# A helical minibinder on a PhoU domain

The binder covered a mostly helical surface of a PhoU domain-containing protein from Sphingomonadales, where exposed hydrophobic side chains lay among acidic and polar ones, with a loop at one edge.

Target sequence: MTKRIDETSASLCAAVADEIRHARDLIEGLATQLVSDERFVTDYLDALQAFDLIIQHMDESADLLGRVADGHDIAGALARIRLNVMQHRLNNALAGE

Starting minibinder, 92 residues: SEEKKERIAEIALEFIEKIEEIPKAGEVSDHLEEMRRIAEGPEGASIRDLKRVGVLIFGVMLAVVPDEEEKRELRDIKYEFDRLLDELEEAQ

Folding the sequences together gives this model.
């Protein structure tokens, strides 16, 4: 194992985390406009819940990749996920390896 | 269960109290009033009523909470609210 492979993987994780945060900012901007409209909150409750869940997934994903980039081991990084459904799915995916 | 509804309502009231301490809270007073109405009568609240409270928590956080440390504390409250609501919905 070489340091260049490890540093490159960490740099990629950090870069992908940043890209997720850029995308999250765009979605958050749209959600902010929609939620400020009382008619949307009343008429489109389930759709607004989906925006909320998407933003939570994006935040948790970026934070996970940031922890990995900072040198946390995978098990420790996954344990810090607060969105239980996401944590369960990721644990299952890694167990299937 | 009715115990989970009561806990969910307590979390919503805790969120409202924290928002009422912020200078911009007046900008979302109608949202806070609606949340409080539902949370103060939790035994009569439907799952849909509680989902509406969750959307209102989300919208209030986006509208008036600029400070990252404050957002983090409120995000923790929101995650607990959503966890209990998911459990309540699954039990039905």
């Amino acid at each position: 194992m070489t340091k260049r492979i490890d540093e490159t993987s960490a740099s990629l994780c950090a870069a992908v985390a940043d890209e997720i945060r850029h995308a999250r900012d765009l979605i958050e901007g749209l959600a902010t406009q929609l939620v400020s409209d009382e008619r949307f909150v009343t008429d489109y409750l389930d759709a607004l819940q989906a925006f909320d869940l998407i933003i939570q997934h994006m935040d948790e994903s970026a934070d996970l990749l940031g922890r990995v980039a900072d040198g946390h081991d995978i098990a420790g990084a996954l344990a810090r996920i607060r969105l239980n459904v996401m944590q369960h799915r990721l644990n299952n995916a890694l167990a299937g390896e | 269960s009715e115990e989970k509804k009561e806990r969910i309502a307590e979390i919503a009231l805790e969120f409202i109290e924290k928002i009422e301490e912020i200078p911009k809270a007046g900008e979302v007073s109608d949202h806070l009033e609606e949340m409080r109405r539902i949370a103060e009568g939790p035994e009569g609240a439907s799952i849909r009523d509680l989902k509406r409270v969750g959307v209102l928590i989300f919208g209030v956080m986006l509208a008036v909470v600029p400070d990252e440390e404050e957002k983090r504390e409120l995000r923790d409250i929101k995650y607990e609210f959503d966890r209990l609501l998911d459990e309540l919905e699954e039990a039905q």

Helix 3 of the binder lay across the hydrophobic patch formed by the target's Ala31, Val35, Leu45, Leu48 and Ile55. Helix 4 ran past the target's Asp52 and Gln56 and met the loop bearing Arg82 and Leu83. All structures and binding changes described here came from computed interfaces, and none was measured. Each trial mutated the working design, meaning the best binder up to that point, and was judged against it.

## The loop edge and the hydrophobic patch

The predicted verdict on Y79D, the first trial, was essentially unchanged binding. Tyr79, on helix 4, had rested against the target's Gln56, Glu60, Arg82 and Leu83, whereas aspartate made only a salt bridge to Arg82. The charge pair may have roughly repaid the lost packing. The working design kept its tyrosine.

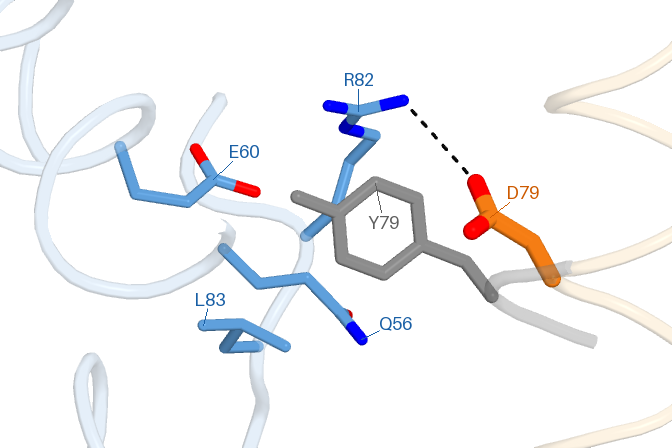
Y79D beside the target's Gln56, Glu60, Arg82 and Leu83, with the old side chain in gray, the new one in orange and target residues in blue. The close-ups each come from a single predicted structure, whose polar contacts are dashed; the text follows the consensus of the predictions, so the two can differ.

R52I with L62I, both on helix 3, was expected to improve binding. Ile52 gave up the arginine's salt bridge to the target's Glu38 and its hydrogen bond to the Val41 backbone, but stayed against Leu45. Ile62 met the target's Glu28, Ala31 and Thr32, just as leucine had. Nearby, the binder's Arg48 gained a hydrogen bond to the backbone of the target's Thr42. Compact, branched side chains may have seated the helix better, though neither mutation could be credited alone. Both were carried forward.

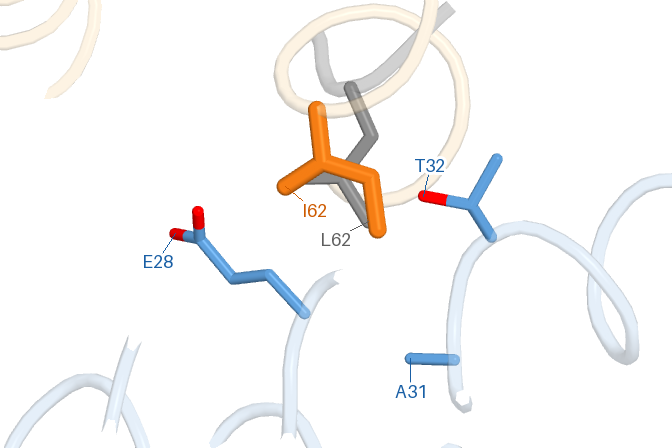
L62I with the target's Glu28, Ala31 and Thr32.

L56K was likely a setback for predicted binding and was dropped. Leu56, on helix 3, had only grazed the target's Val41, while lysine lay along Val41 and Glu38 and formed a salt bridge with the latter. However, the binder's Val55 came away from the target's Leu48 and Gln49, so the new charge pair may have come at the expense of neighbouring packing.

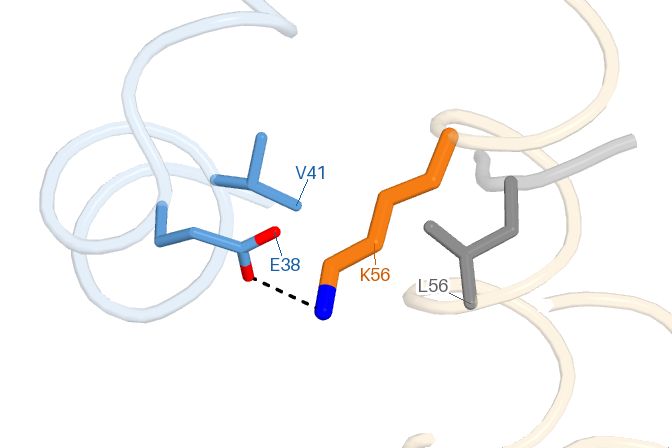
L56K with the target's Glu38 and Val41.

## Around the target's Asp52

In silico, the F58L variant's affinity was on par with the working design's. Phe58 had reached from helix 3 to the target's Ala31, Val35, Phe51, Asp52 and Ile55, and leucine retained only Asp52 and Ile55. A smaller hydrophobe apparently sufficed, perhaps helped by new hydrogen bonds from the binder's Tyr79 to the backbone of the target's loop. Phe58 stayed.

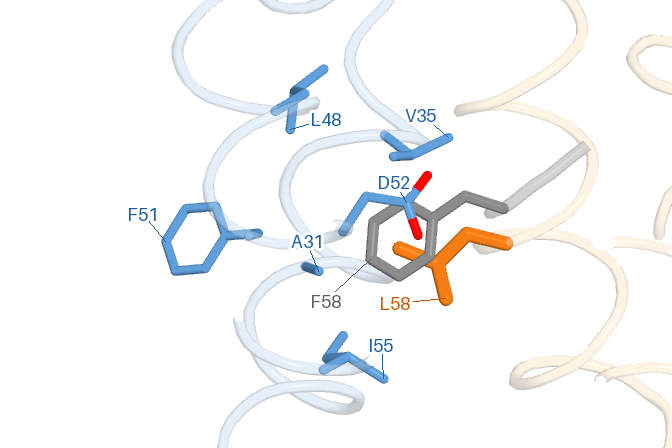
F58L among the target's Ala31, Val35, Leu48, Phe51, Asp52 and Ile55.

For F58Y, the computed verdict was reduced binding. Tyrosine made a hydrogen bond to the target's Glu28 but lost the packing that phenylalanine had provided. A hydroxyl is costly to bury among nonpolar groups, which could explain why this site tolerated leucine better than tyrosine. The mutation was discarded.

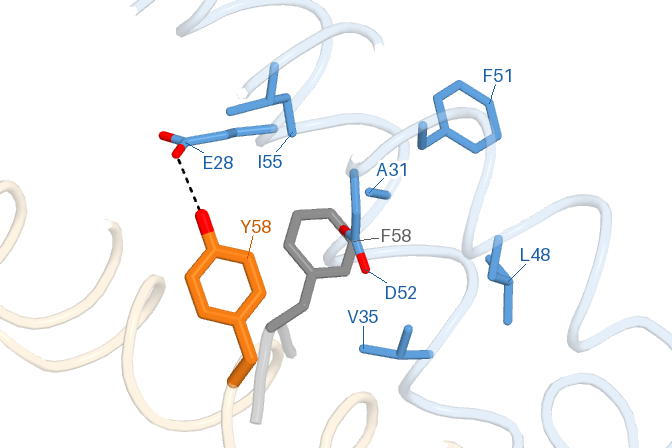
F58Y among the target's Glu28, Ala31, Val35, Phe51, Asp52 and Ile55.

K78A was expected to weaken binding severely. Lys78, on helix 4, had formed a salt bridge with the target's Asp52, and alanine made no lasting contact at all. The binder's Phe58 also lost touch with the target's Phe51. Because the binder's own Asp82 sat close to that same target aspartate, the lysine probably both anchored the helix and offset repulsion between the acids. It was retained.

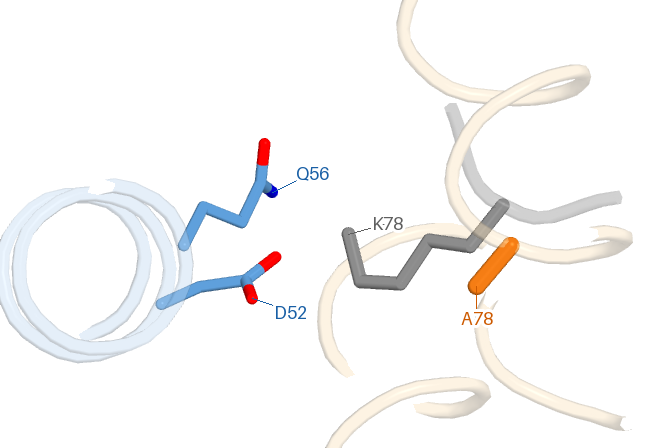
K78A with the target's Asp52 and Gln56.

## The Arg82 loop and the Glu38 edge

Y79M was likely an improvement in modelled binding, and it entered the working design. Methionine kept the contacts with the target's Gln56, Glu60 and Arg82 and let go of Leu83. The binder also shifted, bringing its Leu56 onto the target's Val35 and its Arg48 into a salt bridge with the target's Asp46. A flexible nonpolar chain may have fitted this edge better than a rigid ring while preserving packing that aspartate could not offer.

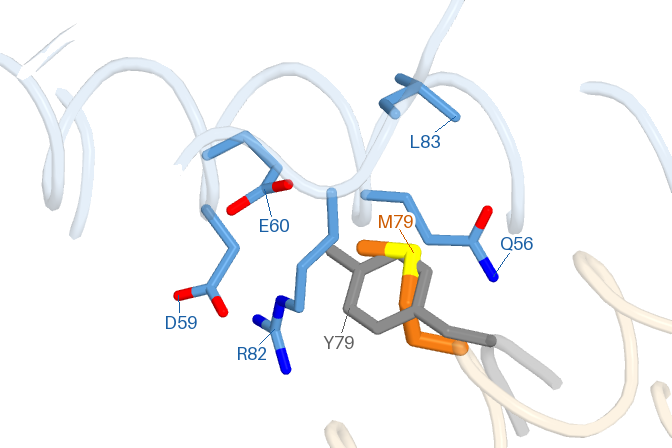
Y79M with the target's Gln56, Asp59, Glu60, Arg82 and Leu83.

With K51T and D76W together, computed affinity fell far below that of the working design. Lys51, on helix 3, had only brushed the target's Gln49, while Asp76, on helix 4, had paired with the target's Arg82. The variant could not be placed reliably on the target, so its contacts offered no explanation. Exchanging a salt bridge for a bulky indole was a plausible cause, but the threonine could not be excluded. Neither was kept.

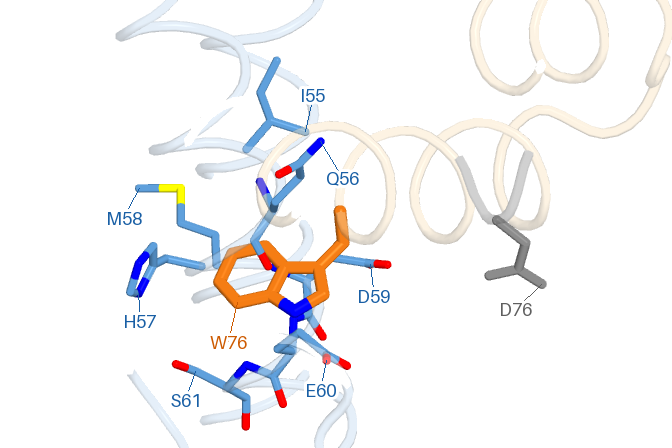
D76W, overlaid on the earlier design's pose, with the target's Ile55 through Ser61.

L56K was tried again, now alongside Met79, and the predicted verdict was reduced binding. By this stage Leu56 lay against the target's Val35 and Val41, and lysine traded that packing for a salt bridge to Glu38. As before, the binder's Val55 lost the target's Leu48, suggesting that the charge pair did not cover the hydrophobic cost in this setting. The working design was unchanged.

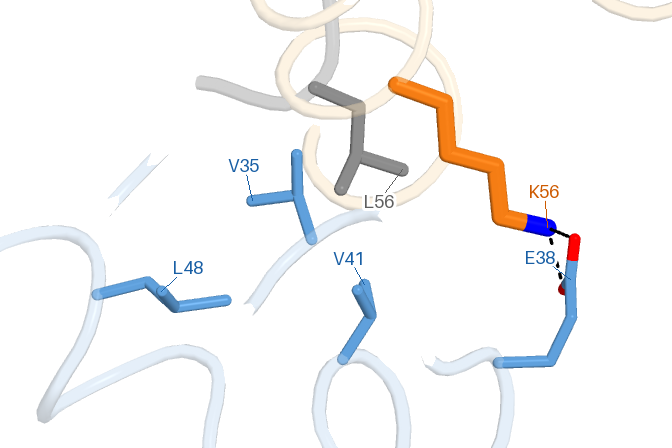
L56K with the target's Val35, Glu38, Val41 and Leu48.

I62E with M79Y was expected to weaken binding greatly. Glu62 still touched the target's Glu28, as isoleucine had, but now set one negative charge beside another. Tyr79 met the target's Gln56 and Leu83, losing methionine's contacts with Glu60 and Arg82, and the binder moved on the surface. Repulsion probably compounded the reversal of an earlier gain, although their shares were uncertain. The pair was rejected.

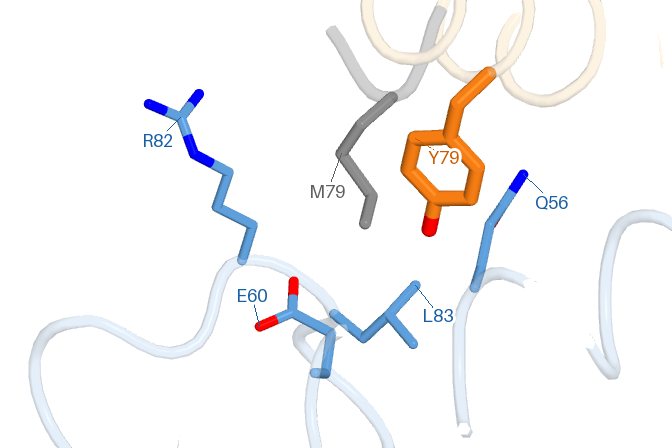
M79Y with the target's Gln56, Glu60, Arg82 and Leu83.

I47L with L56K was likely an improvement in predicted binding, and both mutations were carried forward. Position 47, on helix 3, had no persistent contact with the target as either residue. Lys56 lost leucine's contact with the target's Val35 but bridged to Glu38 while staying against Val41, and this time the binder's Val55 held on to the target's Leu48. Since L56K alone had set back this same working design, Leu47 evidently made the difference, perhaps by adjusting how the helix sat within the binder. Whether it would have helped without the lysine was not tested.

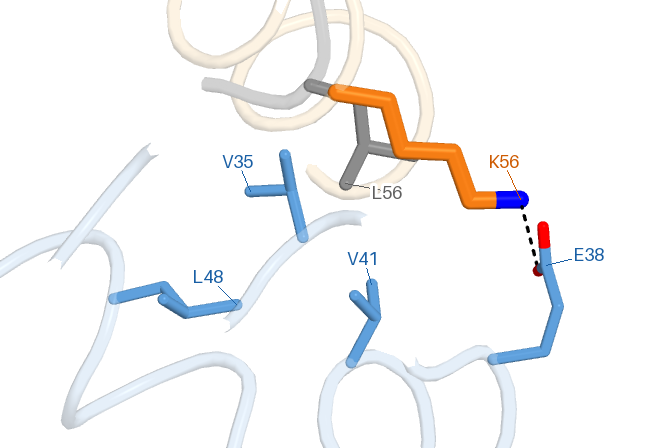
L56K near the target's Val35, Glu38, Val41 and Leu48.

In silico, the affinity of the V55L and K56I variant declined sharply. Leu55 touched the target's Leu45 and Leu48, as valine had. Ile56 lay against the target's Glu38 but could not pair with its charge, and no longer reached Val41. The binder's Phe58 also left the target's Ile55. Either the missing salt bridge or extra bulk beneath helix 3 could have been responsible, and neither mutation was kept.

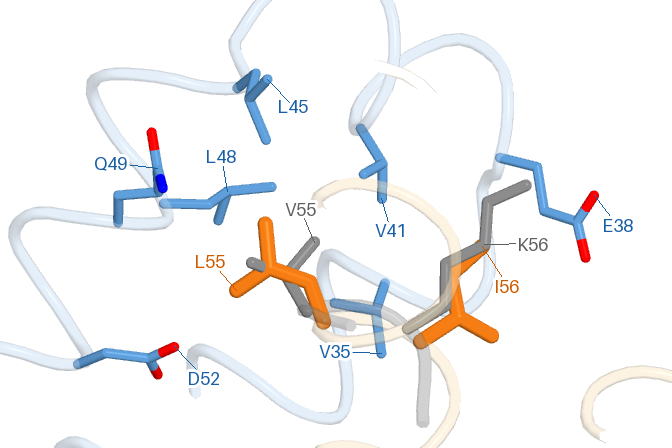
V55L and K56I with the target's Glu38, Val41, Leu45 and Leu48.

## The Val35 rim and the acidic flank

The modelled verdict on V60Y with D82E was reduced binding. Val60, on helix 3, had made glancing contact with the target's Val35, and tyrosine lay against Ser36 instead. On helix 4, Glu82 preserved the hydrogen bond to the target's Gln56 but now pressed against Asp52. The longer acid may have aggravated the existing repulsion, though the tyrosine could also have contributed. Both were dropped.

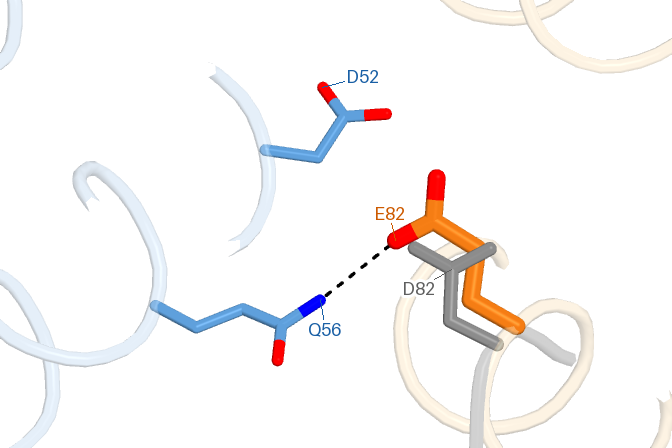
D82E with the target's Asp52 and Gln56.

V60H was expected to leave binding about as it was. Histidine made fuller contact with the target's Val35 than valine had, and the rest of the interface was undisturbed. Extra contact at this rim seemed to be worth little, and Val60 remained.

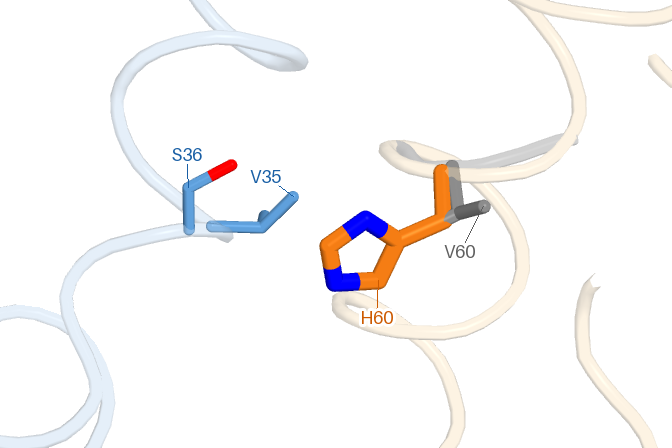
V60H with the target's Val35 and Ser36.

A45P with V60H was likely a wash for predicted affinity. Position 45 lay in a binder loop and engaged the target as neither alanine nor proline. His60 now reached the target's Ser36 as well as Val35. Proline can stiffen a loop, but no benefit emerged from this combination, and it was not adopted.

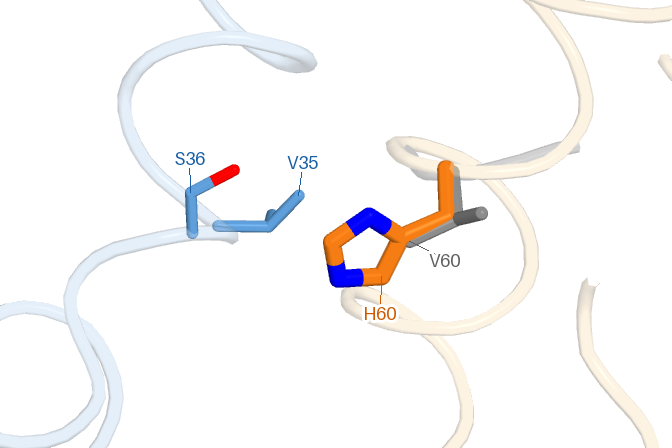
V60H beside the target's Val35 and Ser36.

For K51Y with R72A, computed affinity dropped steeply relative to the working design. Tyr51 kept lysine's contacts with the target's Leu45 and Gln49 and added a hydrogen bond to Asp52, while Ala72, on helix 4, lost arginine's salt bridge to the target's Asp63. The binder's Val55 and Phe58 also came off the target's Leu45 and Ile55, respectively. The tyrosine may have pried helix 3 from the patch, but its effect could not be separated from the lost bridge. The pair was discarded.

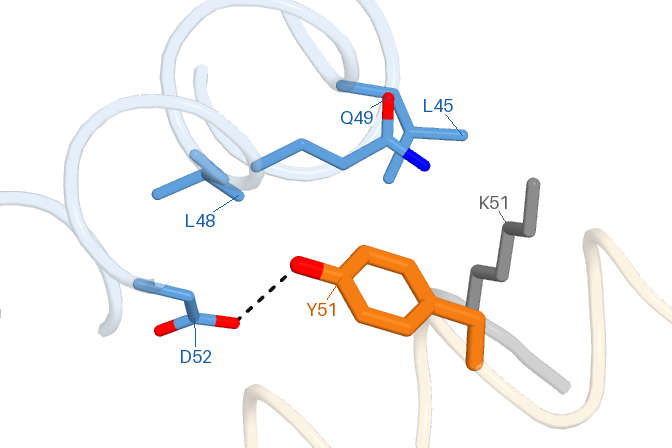
K51Y with the target's Leu45, Leu48, Gln49 and Asp52.

The predicted verdict on R72E was roughly unchanged binding. Glutamate gave up the bridge to the target's Asp63 and sat unfavourably near both that residue and Asp59, but found a new partner in the target's Arg24. These effects may have cancelled. The original bridge thus looked replaceable, which cast some suspicion on Tyr51 in the preceding trial, although alanine could not have compensated in this way. Arg72 stayed.

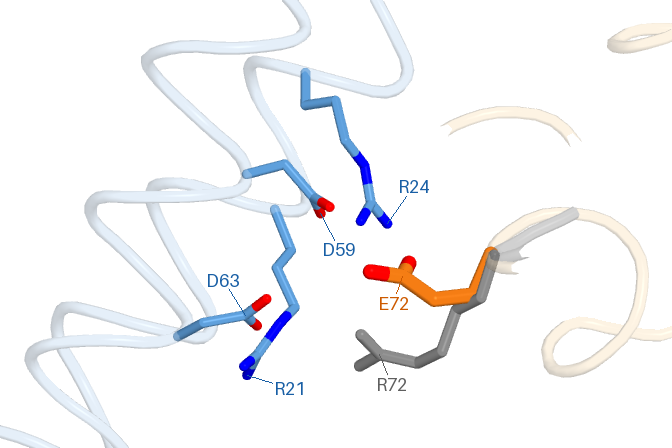
R72E with the target's Arg21, Arg24, Asp59 and Asp63.

## The interface as a whole

The best design carried I47L, R52I, L56K, L62I and Y79M. It was predicted to bind far better than the starting design, and its interface was modelled with confidence.

Final sequence: SEEKKERIAEIALEFIEKIEEIPKAGEVSDHLEEMRRIAEGPEGASLRDLKIVGVKIFGVMIAVVPDEEEKRELRDIKMEFDRLLDELEEAQ

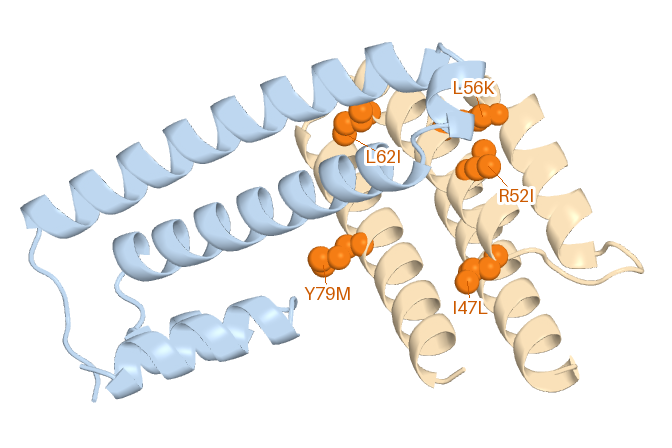
The final complex, with the target in pale blue, the binder in pale orange and the side chains that differ from the start as orange spheres.

On helix 3, the predictions favored a nonpolar face: Ile52 and Val55 over the target's Leu45 and Leu48 region, phenylalanine or leucine at 58 against the target's Ile55, and Ile62 beside the target's Glu28. Lys56, paired with the target's Glu38, was favored only in the company of the binder's Leu47.

On helix 4, the clearest preference was for a positive side chain at 78, facing the target's Asp52. Methionine was the best residue tried at 79, between the target's Gln56 and its loop. Binder position 72 accepted either charge, and on the rim of helix 3, position 60 accepted valine or histidine.

The predictions argued against a tyrosine hydroxyl at binder position 58 and against truncating Lys78. With less certainty, because these mutations came in pairs, they also disfavored an acid at 62, a longer acid at 82, added bulk at 55 or 76, isoleucine at 56, tyrosine at 60 and replacement of Lys51. In these models, a new salt bridge or hydrogen bond seldom paid off when it came with poorer packing on the hydrophobic patch.